Client: Which surface of the target does this antibody Fv cover?

Consultant: Mostly loops. The target is a bacterial thioredoxin family protein, and the Fv lies over a stretch that presents a leucine, an arginine and several small residues. A structure prediction model supplies every structure and binding outcome here; none is measured in an assay.

Client: Here is the target: MKIELLYFDGCPSYQALMPRLEALLAREGIEDEIELRQVETSEVAEDEGFLGSPTLRIDGEDVDPGAAARSDFGMKCRLYRSAEGAAGVPPEDWITEAVQRHKRKA

And the starting design: VH: EVQLVQSGAEVKKPGSSVKVSCKASGYIFSDYVASWVRQAPGQGLEWMGEIFPGYGTIYYAQKFQGRVTITADESTSTAYMELSSLRSEDTAVYYCARGPISTNALDYWGQGTLVTVSS VL: NFMLTQPHSVSESPGKTVTISCTRSSGRIGRGSLQWYQQRPGSAPTTVIYRFNNRPSGVPDRFSGSIDSSSNSASLTISGLKTEDEADYYCQSLDVFSSALVFGGGTKLTVL

Backbone model:
Amino acid sequence: MKIELLYFDGCPSYQALMPRLEALLAREGIEDEIELRQVETSEVAEDEGFLGSPTLRIDGEDVDPGAAARSDFGMKCRLYRSAEGAAGVPPEDWITEAVQRHKRKA
Amino acid sequence: EVQLVQSGAEVKKPGSSVKVSCKASGYIFSDYVASWVRQAPGQGLEWMGEIFPGYGTIYYAQKFQGRVTITADESTSTAYMELSSLRSEDTAVYYCARGPISTNALDYWGQGTLVTVSS
Amino acid sequence: NFMLTQPHSVSESPGKTVTISCTRSSGRIGRGSLQWYQQRPGSAPTTVIYRFNNRPSGVPDRFSGSIDSSSNSASLTISGLKTEDEADYYCQSLDVFSSALVFGGGTKLTVL
């Protein structure tokens, strides 16, 4: 299982996500390491399809089910919307669902 | 005291554009969404789009994609909505509204701006 | 993409209780939260319920909200009806996948 956390230093929300993500992966029995990837330029953001910081991908797939319809790439803070409003990190249930879906492929 | 004061009523010709302003006061503008909802005479509420000024993120209703532009000026705490290629069916009251980013609700509404499109 | 369906109109006598339904066409009723707005003629809407069952400050406790998973619907209940409750009522939710706010078609409440 490939776990990528893409970030931009101007948006520190990924720091709060890291310990929660580590705990979640441990509960799911996932031993794979989190690959931290800094997005340093707007050109890289376009090339990577970076919707903003943080971006979390499981086996190359964004944990946000609405991400495929978006093309607003850039060096920016990312807004995640759920029943609980807007936040700077993805809801845990999106992460859990993505991890469990990709476990079936392993 | 929270206030949303909109620009005055407008009469427009088909094919033109209208830009409605919404000046906010009494709260931290960047902590709230600024949303635009219209209502044609005798009809229901129709969401047009919204901006999160603190994030710079803008969402548009699919129906209005390509005709509506939503902006905000944080220095004046003012949101703007511009609707282009106006048609008679665009005759409506246009509301701005705010909502806390921690909810999906619109908790304060402006007074509305009547836009009439007629030849 | 989903719709929120409301009855076109409801009526009831002063002092009685009315319930206005809001049914979601696809996906779970609670997924984007659920709000209710009141709009009196010639006025801007005001919020009477947010996040299923919360009342903003100044909204009387005779206004209440609920959801019912089995019918995939939400309800606004107004007890002790007053003539001033005569208004249009709209439910609203978020489509979390498109980030669009979705309004119901509205319900005209008549107090006879």
């Amino acid at each position: 299982m490939k776990i990528e956390l893409l970030y931009f230093d101007g948006c520190p929300s990924y720091q709060a996500l890291m310990p929660r993500l580590e705990a979640l992966l441990a509960r799911e029995g996932i031993e794979d390491e989190i690959e931290l990837r800094q997005v340093e330029t707007s050109e890289v953001a376009e090339d990577e399809g970076f919707l903003g910081s943080p971006t979390l991908r499981i086996d190359g797939e964004d944990v946000d089910p609405g991400a495929a319809a978006r093309s607003d790439f850039g060096m920016k803070c990312r807004l995640y919307r759920s029943a609980e409003g807007a936040a700077g990190v993805p809801p845990e249930d999106w992460i859990t669902e993505a991890v469990q879906r990709h476990k079936r492929k392993a | 005291e929270v206030q949303l004061v909109q620009s005055g009523a407008e009469v427009k010709k088909p094919g033109s554009s209208v830009k409605v302003s919404c000046k906010a006061s009494g709260y931290i503008f960047s902590d709230y969404v600024a949303s635009w909802v219209r209502q044609a005479p005798g009809q229901g509420l129709e969401w047009m789009g919204e901006i999160f000024p603190g994030y710079g993120t803008i969402y548009y209703a699919q129906k209005f994609q390509g005709r509506v532009t939503i902006t905000a000026d944080e220095s004046t705490s003012t949101a703007y909505m511009e609707l282009s290629s106006l048609r008679s069916e665009d005759t409506a009251v246009y509301y701005c509204a705010r909502g806390p980013i921690s909810t999906n609700a619109l908790d304060y509404w402006g007074q509305g701006t009547l836009v009439t499109v007629s030849s | 993409n989903f719709m929120l369906t409301q009855p076109h109109s409801v009526s009831e006598s002063p002092g009685k209780t009315v319930t206005i339904s809001c049914t979601r066409s696809s996906g779970r009723i609670g997924r984007g939260s659920l709000q209710w707005y009141q709009q009196r003629p010639g006025s801007a809407p005001t919020t009477v319920i947010y996040r299923f069952n919360n009342r903003p400050s100044g909204v009387p406790d005779r206004f209440s909200g609920s959801i019912d998973s089995s019918s995939n619907s939400a309800s606004l209940t107004i007890s002790g009806l007053k003539t001033e409750d005569e208004a249009d009522y709209y439910c609203q939710s978020l489509d979390v996948f498109s980030s669009a706010l979705v309004f119901g078609g509205g319900t005209k409440l008549t107090v006879l």

Consultant: Numbering is sequential along each chain. Binder residues carry HC or LC, for heavy or light chain, and unlabelled residues are the target's. Each mutant is compared with its parent, the best design so far.

Client: The first mutant has HC Tyr59→Phe, HC Asn104→Asp and LC Gly32→Arg. The tyrosine rests on Leu79 and Arg81, the asparagine hydrogen-bonds to the Ser82 backbone, and the glycine grazes Ala83. What happens?

Consultant: Predicted affinity falls sharply, and the Fv cannot be placed reliably. Aspartate cannot donate a side-chain hydrogen bond as asparagine can, and arginine may not fit where glycine does, but neither explanation is isolated.

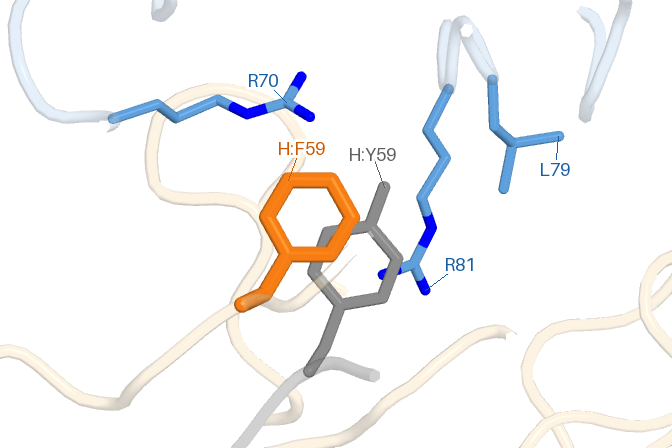
HC Tyr59→Phe near Arg70, Leu79 and Arg81, with the old side chain gray, the new one orange and target residues blue. Only one of the repeated predictions is pictured each time, with dashes for its possible hydrogen bonds; the text follows the consensus of the predictions, so the two can differ.

Client: What about HC Glu50→Tyr with HC Thr103→Leu? The glutamate forms a salt bridge with Arg81, and the threonine brushes Gly85.

Consultant: That is a large predicted loss, with no dependable pose. Tyrosine has no negative charge to offer Arg81, a likely cause, though the leucine may contribute.

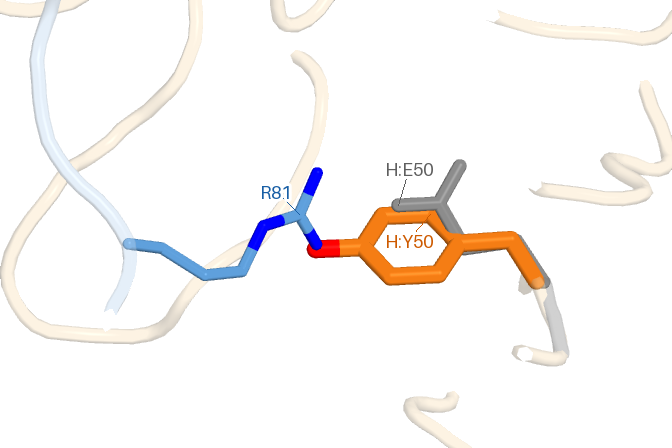
HC Glu50→Tyr beside Arg81, overlaid on the parent's pose.

Client: Take HC Ile101→Met, LC Ser33→Thr and LC Leu34→Val. The isoleucine bonds backbone to backbone with Ala86, the serine just reaches Ala83, and the leucine has no lasting target contact.

Consultant: Predicted affinity is about level, so the parent stays. Methionine keeps the backbone bond and leans on Ala86, threonine settles against Ala83, and LC Leu94 meets Ser82. LC Ser99 loses its hydrogen bond to Arg81, perhaps offsetting the extra packing.

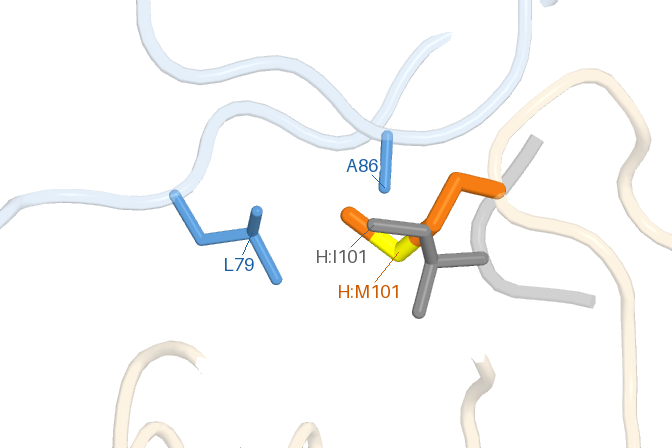
HC Ile101→Met with Leu79 and Ala86.

Client: And LC Phe97→Ile with LC Ser98→Leu, in CDR-L3? The phenylalanine lies against Pro65, while the serine makes no regular contact.

Consultant: This mutant comes out ahead in the prediction and becomes the parent, carrying both replacements forward. Isoleucine touches Gly66 as well as Pro65, and LC Leu94 gains contact with Ser82. A compact, branched side chain may fit this loop better than a ring. The new leucine finds no steady partner, though it could influence the shape of CDR-L3.

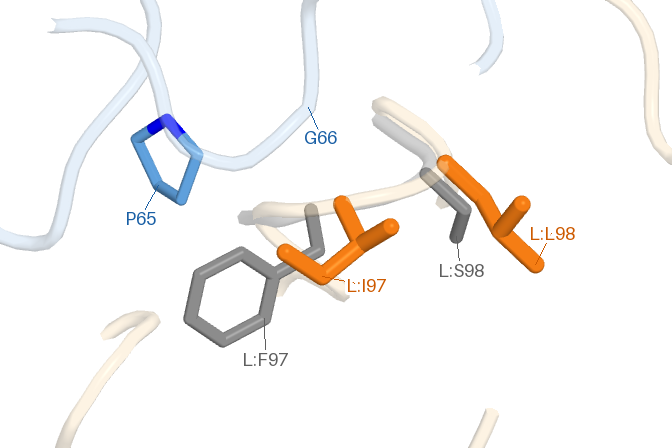
LC Phe97→Ile and LC Ser98→Leu near Pro65 and Gly66.

Client: In CDR-H2, how do HC Tyr55→Gln and HC Tyr59→Trp fare? In this parent those tyrosines contact Leu79 and Arg81, respectively.

Consultant: The modelled interface deteriorates. Glutamine touches Cys77 instead of Leu79, tryptophan covers Leu79 and Arg81, and HC Phe52 loses Arg81 and Ala86. The larger ring may be crowding that neighbour.

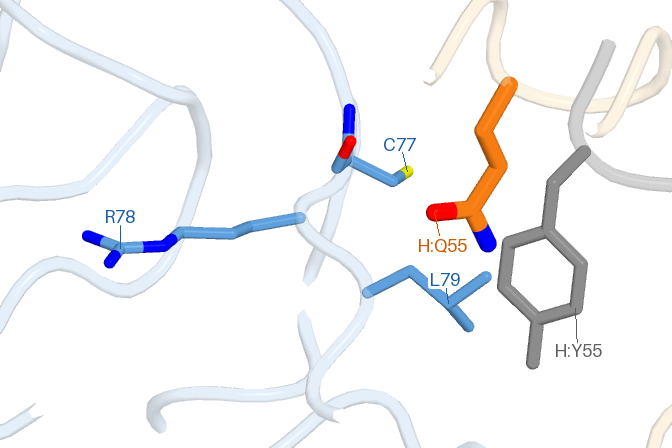
HC Tyr55→Gln with Cys77, Arg78 and Leu79.

Client: Consider HC Tyr55→Glu with HC Ser102→His. The tyrosine sits on Leu79, and the serine skims Glu84 and Gly85.

Consultant: It is a much poorer predicted binder. Both positions keep their contacts, so those do not explain it. A charge beside hydrophobic Leu79 could be costly.

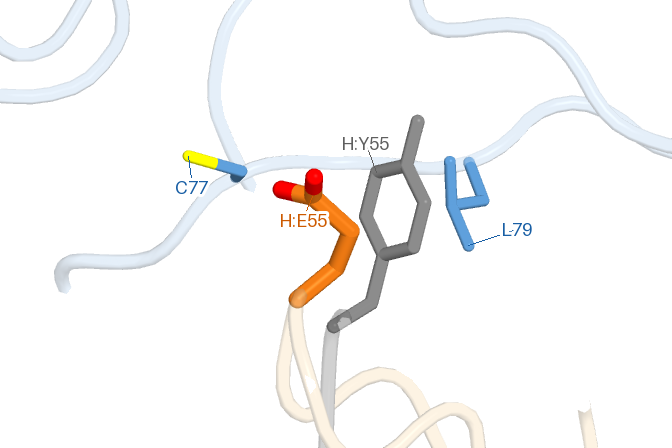
HC Tyr55→Glu beside Cys77 and Leu79.

Client: What of HC Tyr55→Phe, HC Ile101→Leu and HC Thr103→Ser? The originals touch Leu79, bond to Ala86 and graze Gly85, respectively.

Consultant: Predicted affinity hardly moves, and the parent is kept. Phenylalanine spreads across Arg78, Leu79, Ala87 and Gly88, leucine retains the backbone bond, and serine brushes Glu84 and Gly85. LC Ser99 loses its bond to Arg81. A ring of tyrosine's size seems acceptable without the hydroxyl.

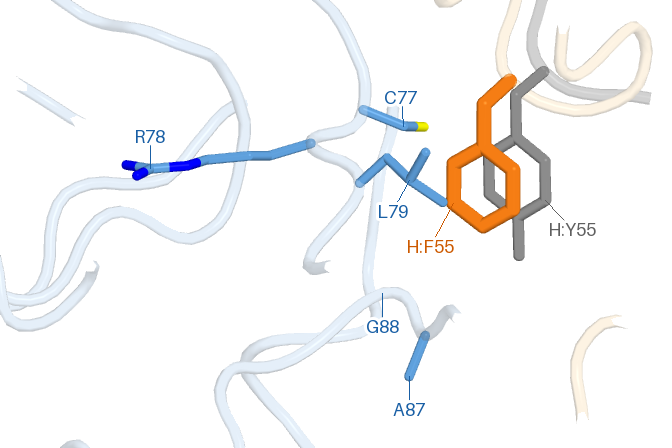
HC Tyr55→Phe among Arg78, Leu79, Ala87 and Gly88.

Client: Now LC Arg31→Asp, LC Asn54→Glu and LC Ser99→Gln. The arginine's backbone bonds to that of Ala83, the asparagine has no steady contact, and the serine's backbone bonds to Arg81.

Consultant: The prediction is roughly a tie, leaving the parent in place. Glutamine adds hydrogen bonds to Arg81 and HC Tyr55 reaches Arg78, but aspartate only grazes Ala83. Added hydrogen bonds need not pay, since polar groups must give up water to form them.

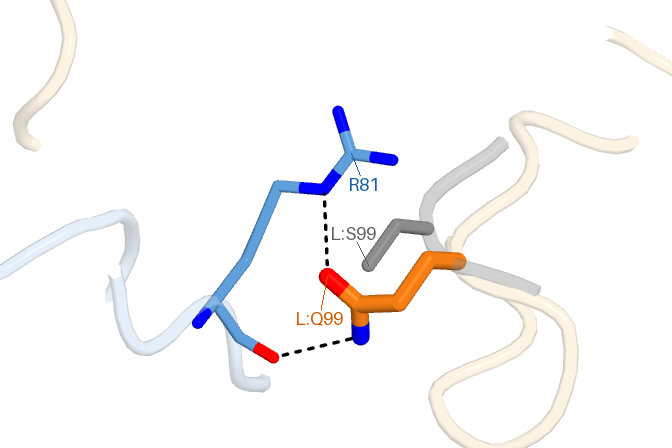
LC Ser99→Gln next to Arg81.

Client: How about HC Tyr55→Asn and LC Arg51→Ser? The tyrosine covers Leu79, and this CDR-L2 arginine hydrogen-bonds to the Glu84 backbone.

Consultant: The pair comes out far behind in the prediction. Asparagine lies against Cys77 and bonds to its backbone, while serine loses hold of the target. HC Tyr59 gains bonds to Arg70 and Leu79, but HC Phe52 lets go of Arg81 and Ala86, and LC Ser33 of Ala83. The new bonds apparently cannot repay those losses.

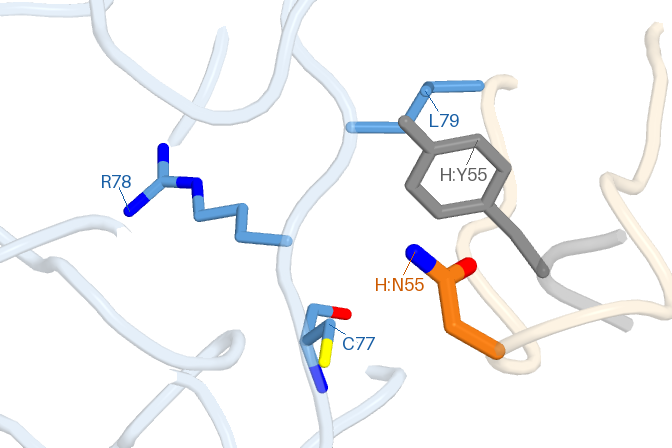
HC Tyr55→Asn near Cys77, Arg78 and Leu79.

Client: And LC Arg31→Ile with LC Arg51→Ile, where the arginines bond to the backbones of Ala83 and Glu84?

Consultant: A steep predicted loss follows, and the pose becomes uncertain. Isoleucine's side chain cannot donate a hydrogen bond to Glu84, which may be part of the reason.

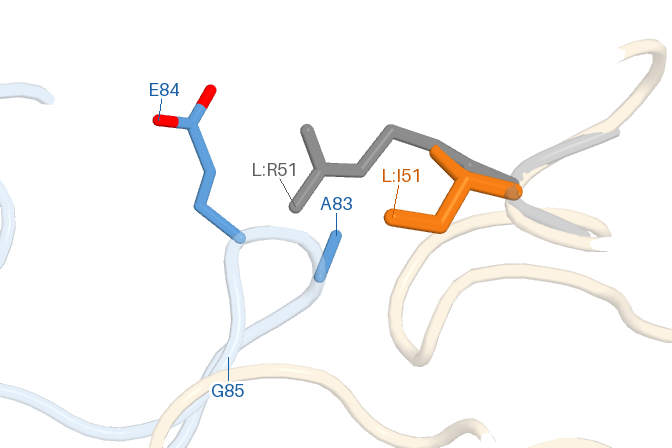
LC Arg51→Ile by Ala83, Glu84 and Gly85, overlaid on the parent's pose.

Client: Next are HC Tyr55→Trp, HC Ile101→Val and LC Leu94→Tyr. The tyrosine meets Leu79, the isoleucine bonds to Ala86, and the leucine rests on Arg81 and Ser82.

Consultant: Predicted affinity falls. Those contacts survive, tryptophan adds Cys77, and HC Asn104 gains bonds to Arg81 and Ala83. LC Ser33 trades packing against Ala83 for a backbone bond, while LC Ile97 loses Gly66 and LC Ser99 its bond to Arg81. The bulkier rings may shift how the Fv sits.

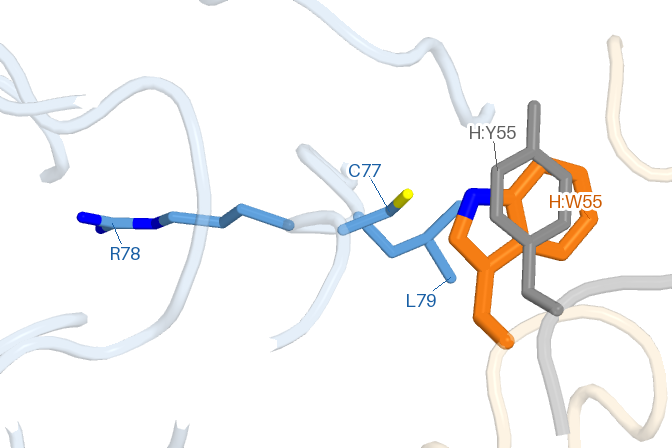
HC Tyr55→Trp with Cys77, Arg78 and Leu79.

Client: What happens with HC Tyr55→Met, LC Arg31→Leu and LC Ser33→Phe? The tyrosine contacts Leu79, and the other two contact Ala83.

Consultant: The modelled interface deteriorates badly, leaving no trustworthy pose. Phenylalanine may be too large for the space beside Ala83, though any of the three could be responsible.

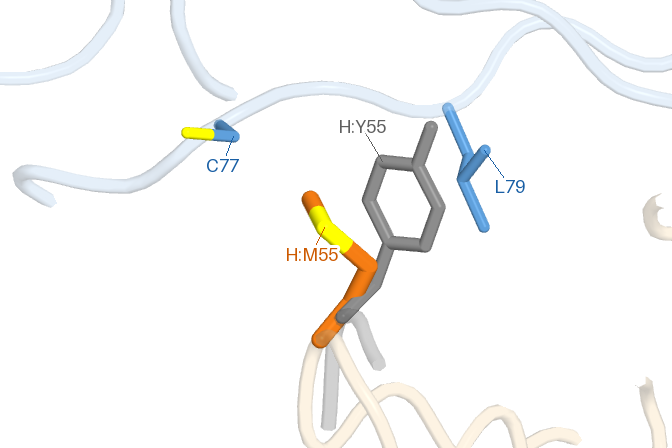
HC Tyr55→Met near Cys77 and Leu79, overlaid on the parent's pose.

Client: HC Glu50→Gln and HC Tyr59→Asp both alter partners of Arg81, one forming the salt bridge and one lying against it. What is the result?

Consultant: Predicted affinity falls a long way. Glutamine scarcely reaches Arg81, and aspartate makes no steady contact. HC Phe52 also loses Ala86, and LC Ser99 its bond to Arg81. It seems an acid at a nearby position cannot replace the original charge and ring.

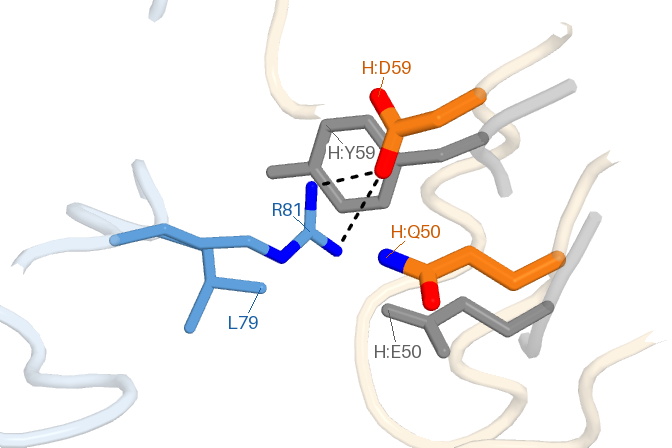
HC Tyr59→Asp and HC Glu50→Gln with Leu79 and Arg81.

Client: Then HC Ile101→Ser and LC Ser33→Val? The isoleucine bonds to Ala86, and the serine sits against Ala83.

Consultant: This is a far poorer predicted binder, with no clear placement. Although HC Ile101 bonds through its backbone, its hydrophobic side chain may help shape CDR-H3. The valine could also be at fault.

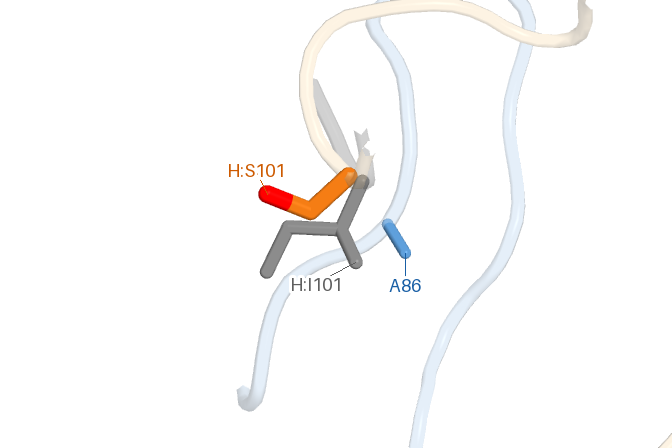
HC Ile101→Ser beside Ala86.

Client: What about LC Gly32→Thr and LC Ile97→Asn? The glycine brushes Ala83, and the isoleucine covers Pro65 and Gly66.

Consultant: The predicted loss is large, and the pose too uncertain to read. A polar amide probably suits proline's nonpolar ring poorly, and threonine may strain a turn that glycine allows.

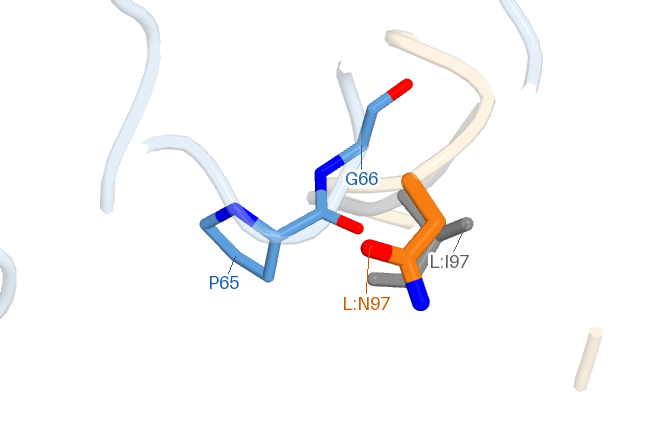
LC Ile97→Asn near Pro65 and Gly66, overlaid on the parent's pose.

Client: Take HC Glu50→Gln, LC Arg31→Asp and LC Arg51→Leu. The originals engage Arg81, Ala83 and Glu84, respectively.

Consultant: It comes out far behind in the prediction, without a reliable pose. Removing the salt bridge and the Glu84 bond is the likelier cause, since LC Arg31→Asp also appears in an earlier mutant that holds level.

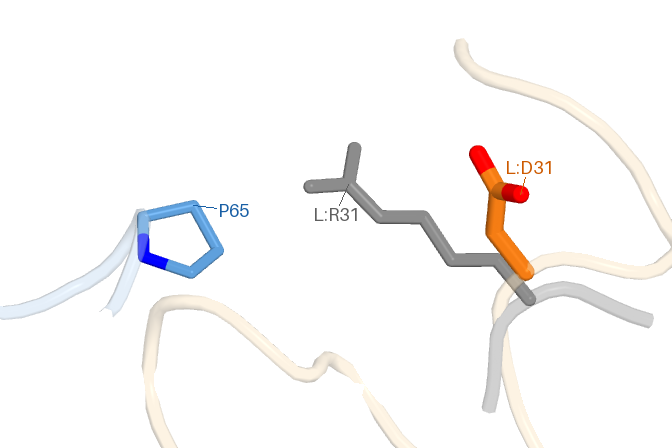
LC Arg31→Asp with Pro65, overlaid on the parent's pose.

Client: And HC Ile101→Leu, LC Arg31→Asp and LC Ser99→Asn? The originals bond through their backbones to Ala86, Ala83 and Arg81, respectively.

Consultant: Predicted affinity rises, and all three are carried forward. Leucine keeps the Ala86 bond and also nestles against it, asparagine bonds to the Gly66 backbone, and aspartate merely grazes Ala83. HC Tyr55 gains contact with Arg78 and Gly88, including a bond to the Gly88 backbone, while HC Tyr59 loses Arg81 and LC Ile97 loses Gly66. The leucine and aspartate each appear in level mutants, so the asparagine or the combination may matter, but neither is isolated.

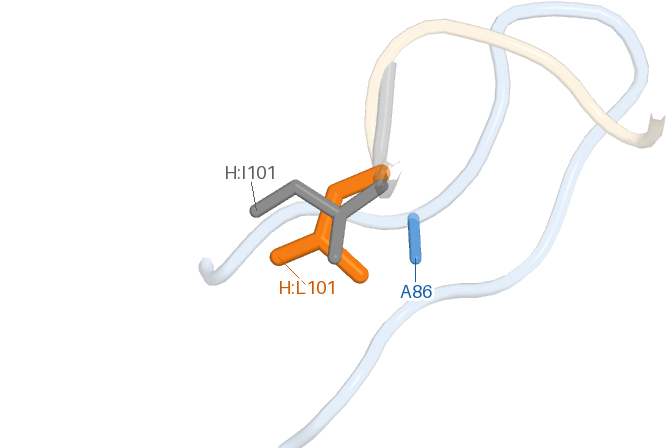
HC Ile101→Leu next to Ala86.

Client: Which design is best overall?

Consultant: That one, a far better predicted binder than the start, with a confidently modelled interface. It combines HC Ile101→Leu, LC Arg31→Asp, LC Phe97→Ile, LC Ser98→Leu and LC Ser99→Asn.

Its sequence is: VH: EVQLVQSGAEVKKPGSSVKVSCKASGYIFSDYVASWVRQAPGQGLEWMGEIFPGYGTIYYAQKFQGRVTITADESTSTAYMELSSLRSEDTAVYYCARGPLSTNALDYWGQGTLVTVSS VL: NFMLTQPHSVSESPGKTVTISCTRSSGRIGDGSLQWYQQRPGSAPTTVIYRFNNRPSGVPDRFSGSIDSSSNSASLTISGLKTEDEADYYCQSLDVILNALVFGGGTKLTVL

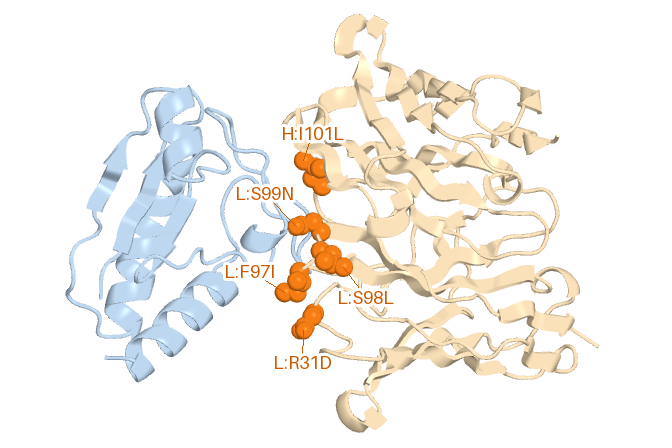
The final complex, with the target pale blue, the binder pale orange and side chains that differ from the start as orange spheres.

Client: So what does this target want from a binder?

Consultant: The predictions favor surrounding Arg81 with a negative charge from HC Glu50, a hydrogen bond from HC Asn104, and nonpolar surface from HC Phe52 and LC Leu94. Around Leu79 they favor the rings of HC Tyr55 and HC Tyr59, which also hydrogen-bond to Gly88 and Arg70, respectively. Modest aliphatic side chains suit the small loop residues: HC Leu101 on Ala86, LC Val96 on Ser82 and LC Ile97 on Pro65. The short amide of LC Asn99 serves the Gly66 backbone.

What to avoid is less certain, because every mutant combines replacements. Predicted losses accompany removing the charge of HC Glu50 or LC Arg51, enlarging LC Gly32, replacing HC Tyr59, and exchanging HC Tyr55 for anything tried except phenylalanine. The predictions also favor keeping LC Ser33 small and polar, and HC Leu101 and LC Ile97 hydrophobic.